# Designing a minibinder for HypA

The target is the hydrogenase maturation nickel metallochaperone HypA from Archaeoglobi.

Target sequence: MHEWAIAMAVVSSVERWSMEKNLDVRRVFLSIPSLSMLEVELLLEAFNTIKKESKVCNAELEVRVRDQNLKCRSCGNIFTLNDIKEQLDPVLRDYGEENPLHIIPSLITAFAKCPKCGSHDLEVDSSIRVEGIEV

Starting binder sequence: VELTERYRAPNGSLWILRFIEDGDLATIVVINILRTSRGTTIDTSRIIIPRMFLRRIRRLLRRFFRRHFRPV

Predicted starting complex, target first:
């Protein structure tokens, strides 16, 4: 469901861009954080279905999943999602498809501490971005 | 139409959600504010969704925030 919402927003955003620029879109490059836990296969399926009723029906979607490093602003420690998995499991394990990180990946900073110094002041790149459009 | 919701995380950070409609799209603006001994950190992110999903997504987010955060 979240994959379909994101795909629809991508199609609508690219469609709006195409109309404003008066350019045909052949390919869309989407970058997503691994933290969002979005399923790429579902995202592609949703995009390919939704685009058929749009002005960008000929566009192809290319998805890249960014590996997620987190940075502690307090001590400078750089760590991965796996390094804090034990902190996250109690909060997120029961949500499945309704995992709020699909929508707001930055929420991870509300529950996680730096594994080195314990600070909550963490930096994470949580953006879902269209990195480029090929015309 | 704009709707704002405020929540306090267990770690003390303040989370502000703004739900902004724009034609067939909606934007969720997420602001989190954390005060530390080093100062105040403010992070902002924007998530674009179809407007038709706004009510459902807002309900899901409200359920999550009410479970884990404290409304302000």
């Amino acid at each position: 469901m979240h994959e379909w919402a994101i795909a629809m927003a991508v199609v609508s955003s690219v469609e709006r861009w195409s109309m404003e620029k008066n350019l045909d879109v052949r390919r869309v490059f989407l970058s997503i954080p691994s933290l969002s836990m979005l399923e790429v296969e579902l995202l592609l399926e949703a995009f390919n279905t939704i685009k058929k009723e749009s002005k960008v029906c000929n566009a192809e979607l290319e998805v890249r999943v960014r590996d997620q490093n987190l940075k502690c602003r307090s001590c400078g420690n750089i760590f991965t999602l796996n390094d804090i998995k034990e902190q996250l499991d109690p909060v997120l394990r029961d949500y499945g498809e309704e995992n709020p990180l699909h929508i707001i990946p930055s929420l991870i900073t509300a529950f996680a501490k730096c594994p080195k110094c314990g600070s909550h002041d963490l930096e994470v790149d949580s953006s879902i971005r269209v990195e480029g459009i090929e015309v | 139409v704009e709707l704002t919701e405020r929540y306090r995380a267990p770690n003390g950070s303040l989370w502000i959600l703004r739900f902004i409609e724009d034609g067939d799209l909606a934007t969720i603006v997420v602001i989190n504010i954390l005060r530390t001994s080093r100062g105040t950190t403010i992070d902002t992110s924007r998530i674009i969704i179809p407007r038709m999903f706004l009510r459902r997504i807002r309900r899901l987010l409200r359920r999550f925030f009410r479970r884990h955060f404290r409304p302000v």

All structures and binding outcomes here are computed predictions, and none has been measured.

## The sheet and the end of the helix

What does the mutation I28→L, in the binder's third strand, do?

Prediction: Binding is about the same, so the starting design remains the current lead. I28 has no steady contact with the target, whereas leucine reaches target I104, and binder I48 now meets target A9. These added nonpolar contacts bring no evident benefit.

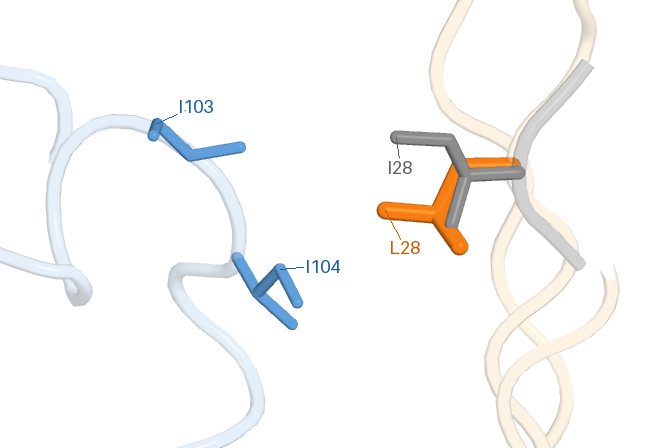
I28→L near target I103 and I104, with the old side chain gray, the new one orange and target residues blue. Throughout, dashed lines are the polar contacts of just the one model drawn; the discussion ignores those that don't recur across predictions.

How does F69→H, in the loop after the binder's helix, fare?

Prediction: This variant is a poorer predicted binder. F69 rests against target A110 and F111, but histidine holds neither, and neighboring binder H68 loses its packing against target Y95 and F111. Histidine is probably too polar for this hydrophobic patch.

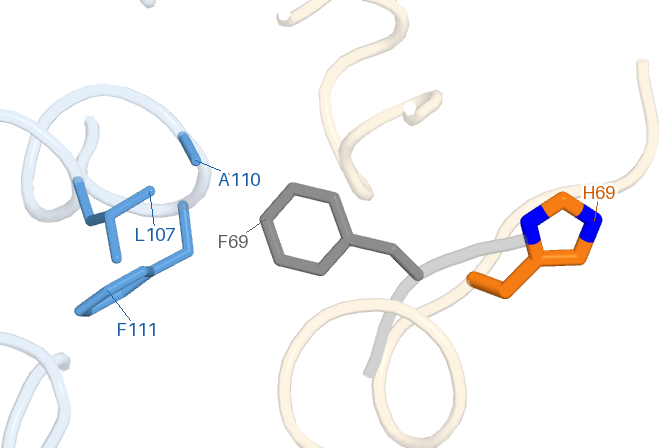
F69→H with target L107, A110 and F111.

What if D22→K reverses a charge in the second strand?

Prediction: Binding is essentially unchanged, and the mutation is not kept. Lysine gives up the salt bridge to target R16, and packing against target M1, A5 and S12 thins. Binder N11 gains a hydrogen bond to target H120, which may offset the losses.

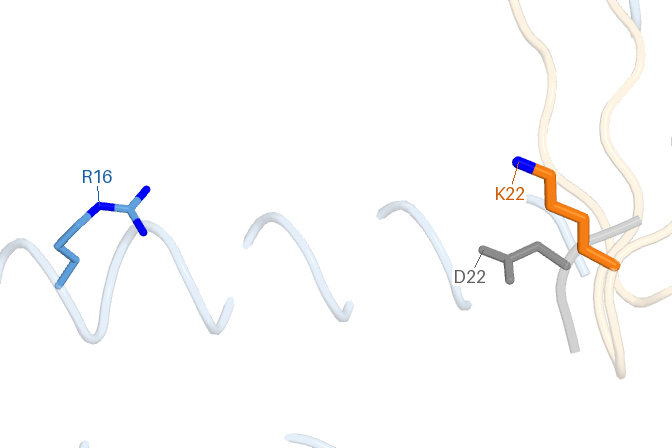
D22→K beside target R16.

What happens with W15→F in the second strand and V30→I in the third?

Prediction: The pair makes a far poorer predicted binder. Phenylalanine keeps tryptophan's contacts with target L107 and A110 but misses S106, while isoleucine, like valine, touches target I104. Binder D22 loses its salt bridge to target R16, although polar contacts appear at target T109 and E98. The smaller ring may cover the surface less well, but neither mutation is tested alone.

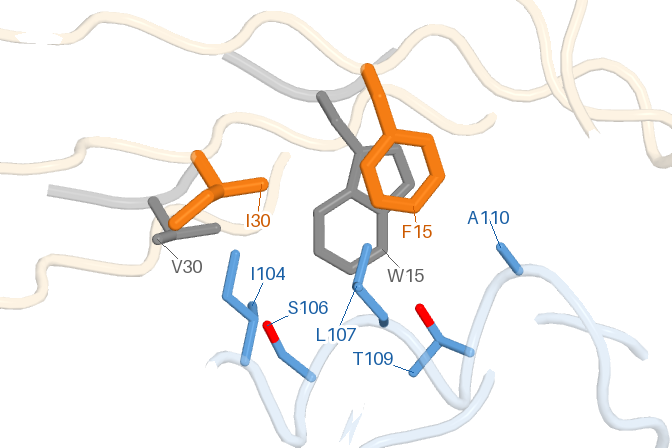
W15→F and V30→I with target I104, S106, L107, T109 and A110.

And V30→L combined with F64→M in the helix?

Prediction: The result is a much poorer predicted binder. Leucine keeps target I104 and adds L107. Methionine retains target Y95, P100, L107 and F111 but loses V91, and binder N11, W15 and H68 each shed some packing. A flexible chain may fill this hydrophobic site less well than a ring, though position 30 could also be responsible.

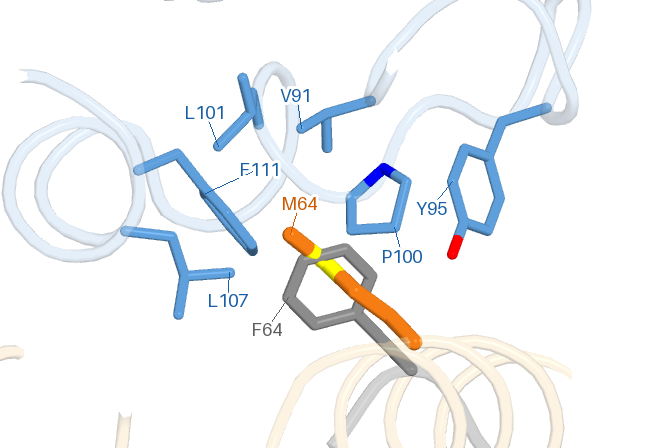
F64→M among target V91, Y95, P100, L101, L107 and F111.

## The strands and their connecting loops

What follows from N11→T in a loop together with T41→D in the fourth strand?

Prediction: Together they give a poorer predicted binder. N11 hydrogen-bonds to the backbone of target T109 and A110, while threonine keeps only the contact with target H120. At binder position 41, aspartate loses target R73 and replaces a hydrogen bond to target D121 with a close approach of negative charges. Either change could be costly.

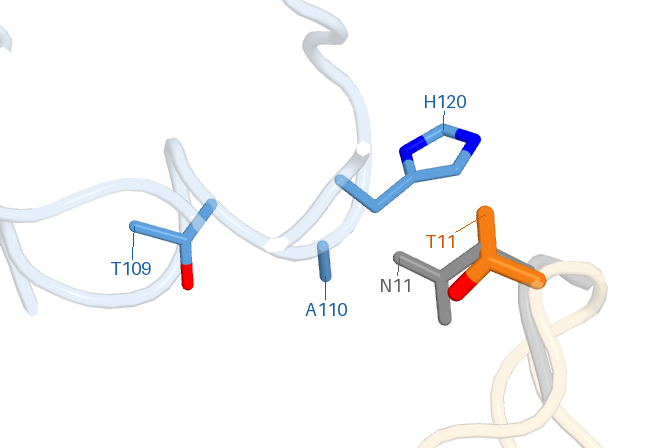
N11→T with target T109, A110 and H120.

How does the binder respond to S45→E in the fourth strand?

Prediction: It becomes a better predicted binder, and this variant is now the current lead. Serine only grazes target S106 and S126, whereas glutamate hydrogen-bonds to both, probably because its longer side chain spans the gap. Elsewhere, binder I47 meets target I104, and binder R56 trades contact with target M1 for a salt bridge to target E98.

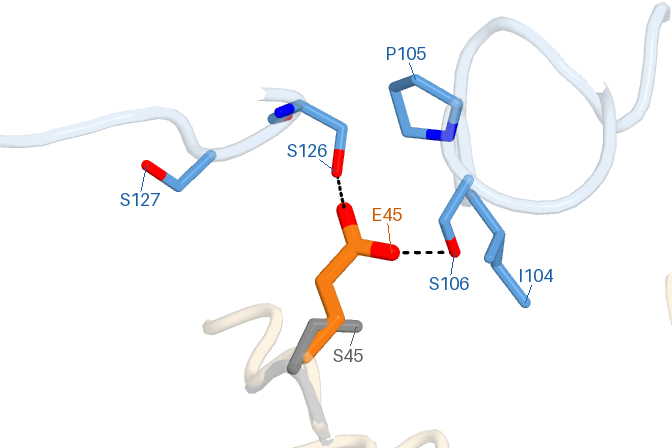
S45→E with target I104, P105, S106, S126 and S127.

With E45 in place, what does L25→F do in the third strand?

Prediction: Phenylalanine yields a poorer predicted binder. In the current lead, leucine lies against A9, S12 and S13 on the target's first helix. The ring finds no steady contact, and the salt bridges to target R16 and E98 disappear. It may be too bulky to sit where leucine does.

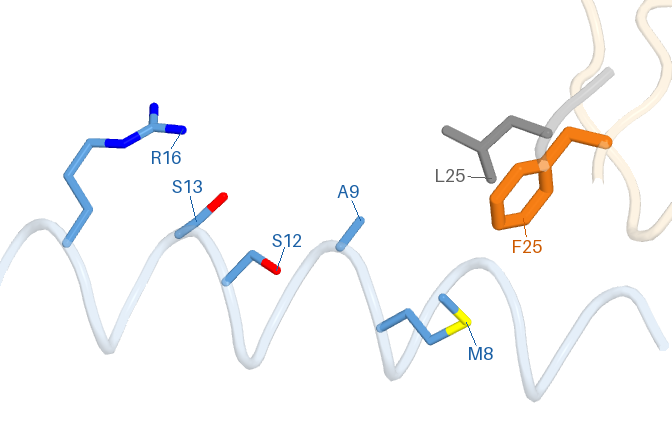
L25→F with target M8, A9, S12, S13 and R16.

What about two loop mutations, N11→V and D24→H?

Prediction: This combination is a poorer predicted binder. Valine still touches target H120, but its side chain cannot hydrogen-bond to the backbone of target T109 and A110. Histidine loses the salt bridge that binder D24 makes to target R16 in the current lead. The effects of these polar losses cannot be separated.

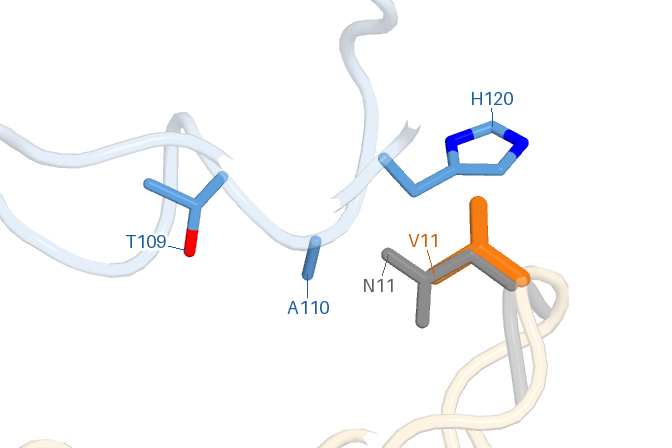
N11→V with target T109, A110 and H120.

What is the effect of L34→F in the third strand?

Prediction: A poorer predicted binder results. Both side chains lie against target H120 and D121, so the direct contacts do not explain it. The cost may be indirect, since binder T41 loses its hydrogen bond to target D121 and binder R56 its salt bridge to target E98.

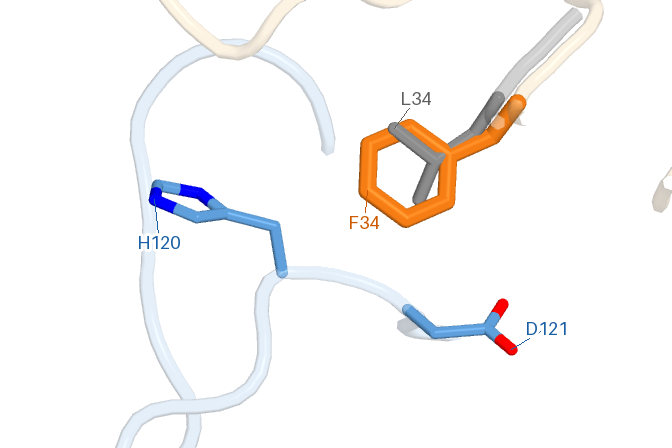
L34→F beside target H120 and D121.

## The second and fourth strands

How does D22→R compare with the current lead?

Prediction: Arginine makes a poorer predicted binder. D22 now has a backbone hydrogen bond as well as a salt bridge with target R16, and arginine keeps neither. Binder L25 also slips off target S12. Because lysine was tolerated in the starting design, charge reversal alone is an incomplete explanation; aspartate may matter more in the current lead.

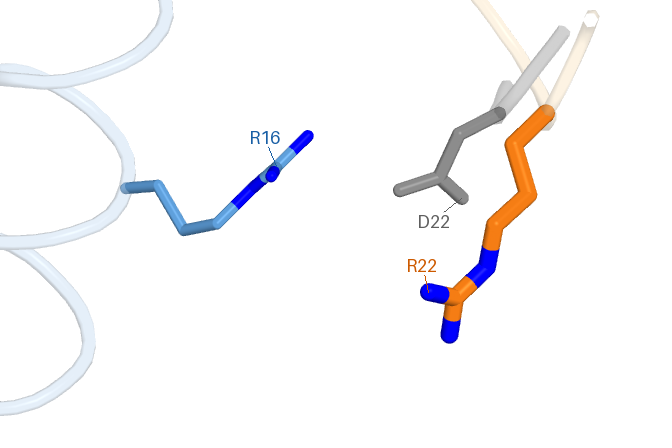
D22→R beside target R16.

What if T41→K puts a positive charge on the fourth strand?

Prediction: The variant is a poorer predicted binder. Threonine touches target R73 and hydrogen-bonds to target D121. Lysine rests against that aspartate without forming a salt bridge, which suggests that a short hydroxyl side chain fits better than a long, oppositely charged one.

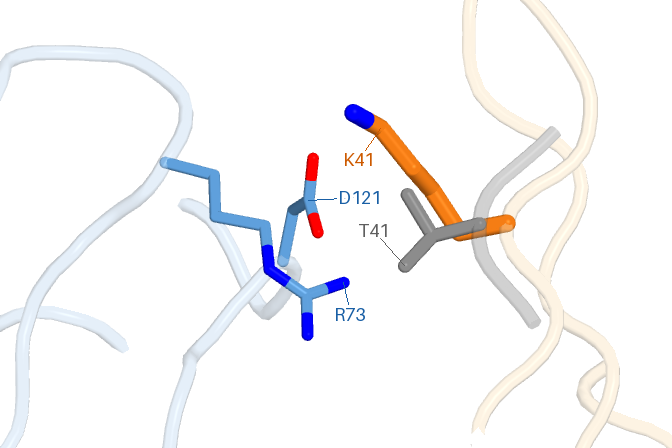
T41→K with target R73 and D121.

How do I47→Y and P50→V, both in the fourth strand, fare together?

Prediction: They produce a poorer predicted binder. Tyrosine keeps isoleucine's contact with target I104, adds P105 and hydrogen-bonds to S126. Valine keeps proline's contact with target M8 but loses A5, and contacts with target S12 and R16 also recede. Losses along that helix may outweigh the gains, though neither mutation is isolated.

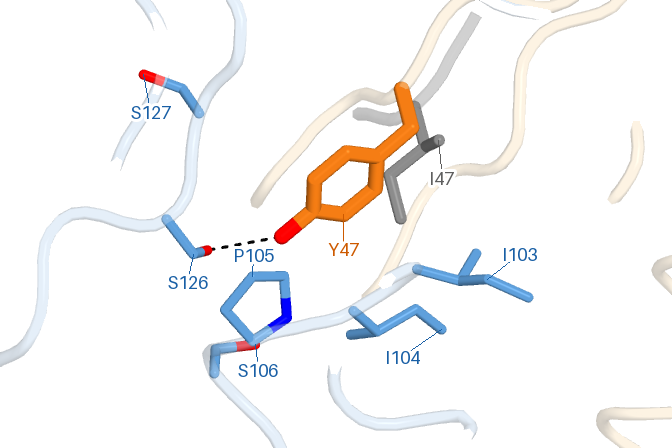
I47→Y with target I103, I104, P105, S106, S126 and S127.

What does E45→T do on the same strand?

Prediction: Threonine leaves the design a poorer predicted binder. Like the original serine, it only brushes target S106 and S126, and glutamate's hydrogen bonds vanish. No other contacts change, supporting the idea that reach matters here.

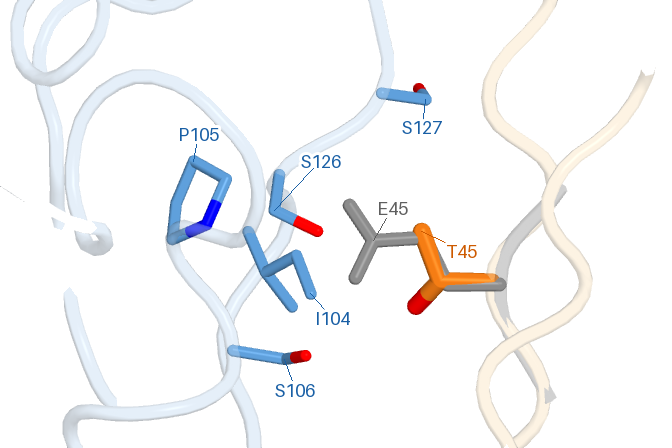
E45→T with target I104, P105, S106, S126 and S127.

## The helix, loops and neighboring strands

What happens when F69→I places an aliphatic side chain just past the helix?

Prediction: The design is a poorer predicted binder. Isoleucine skims target A110 and loses F111, which binder H68 also stops touching. New contacts with target V91 and Y95 apparently do not compensate. Taken with the histidine variant, this suggests that the site favors a ring that is also nonpolar.

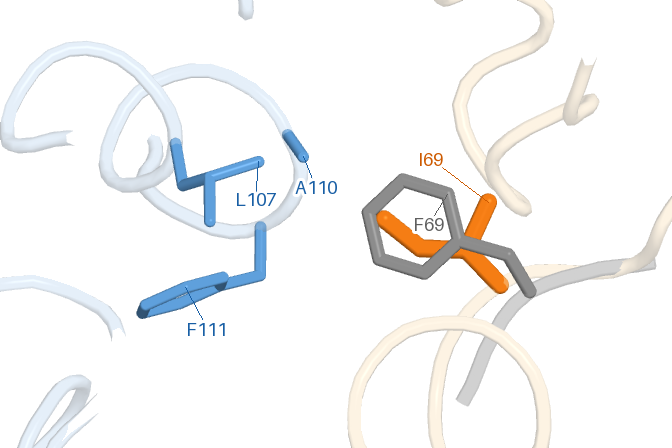
F69→I with target L107, A110 and F111.

What comes of T41→S in the fourth strand plus L60→F in the helix?

Prediction: The pair gives a better predicted binder, and both mutations join the current lead. Serine loses target R73 but preserves the hydrogen bond to target D121. Phenylalanine keeps leucine's contacts with target E98 and P100 while exchanging I103 for H2. Binder T36 also meets target D121, and binder R56 regains target M1. The broader ring may help, but the credit belongs to the pair.

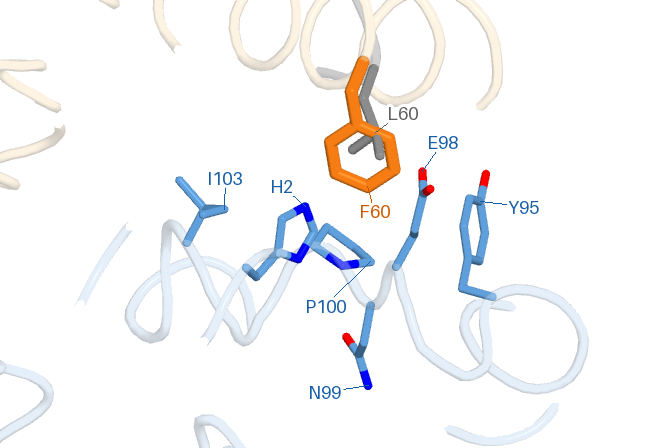
L60→F with target H2, Y95, E98, N99, P100 and I103.

How does the loop mutation N11→H fare alongside L34→G in the third strand?

Prediction: This is a poorer predicted binder than the current lead. Histidine keeps the hydrogen bond to the backbone of target A110 but not T109. Glycine gives up leucine's packing against target H120 and D121, and binder S41 loses its hydrogen bond to the latter. Glycine may also loosen the strand, although either mutation could account for the decline.

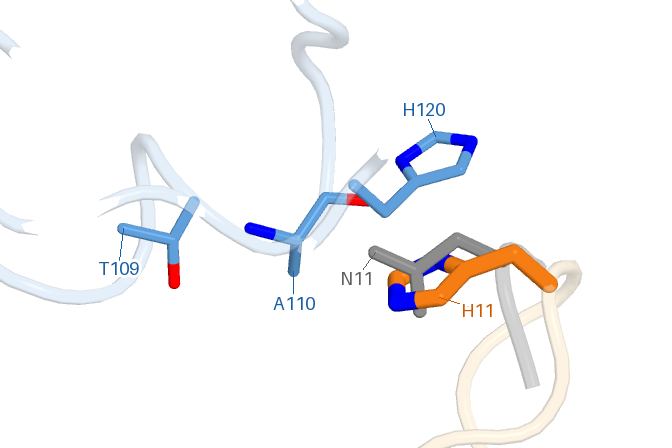
N11→H with target T109, A110 and H120.

## The whole interface

The best predicted binder overall carries T41→S, S45→E and L60→F.

Final binder sequence: VELTERYRAPNGSLWILRFIEDGDLATIVVINILRTSRGTSIDTERIIIPRMFLRRIRRFLRRFFRRHFRPV

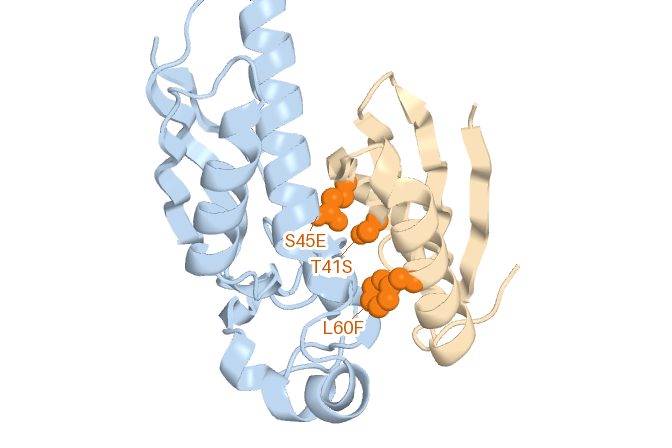
The final complex, with the target pale blue, the binder pale orange and side chains that differ from the start as orange spheres.

The predictions favor a hydrophobic binder face over target I104, L107, A110 and F111. Binder W15, V30, F64 and F69 help form it, with F60 extending the packing toward target H2. The case for phenylalanine at 69 rests on single mutations, while the preferences at 15, 30, 60 and 64 are inferred from pairs. At binder positions 25 and 34, leucine is favored over phenylalanine, so larger rings do not help everywhere.

Around this face, the predictions favor polar side chains of suitable length. The clearest is binder E45, which reaches target S106 and S126. A small hydroxyl side chain at binder 41 appears to suit target D121, asparagine at binder 11 the backbone of target T109 and A110, and, less consistently, aspartate at binder 22 the charge of target R16.

On the binder, the predictions argue against short side chains at 45, charges at 41 and replacing F69, and most strongly against enlarging V30 while also shrinking the ring at 15 or removing it at 64.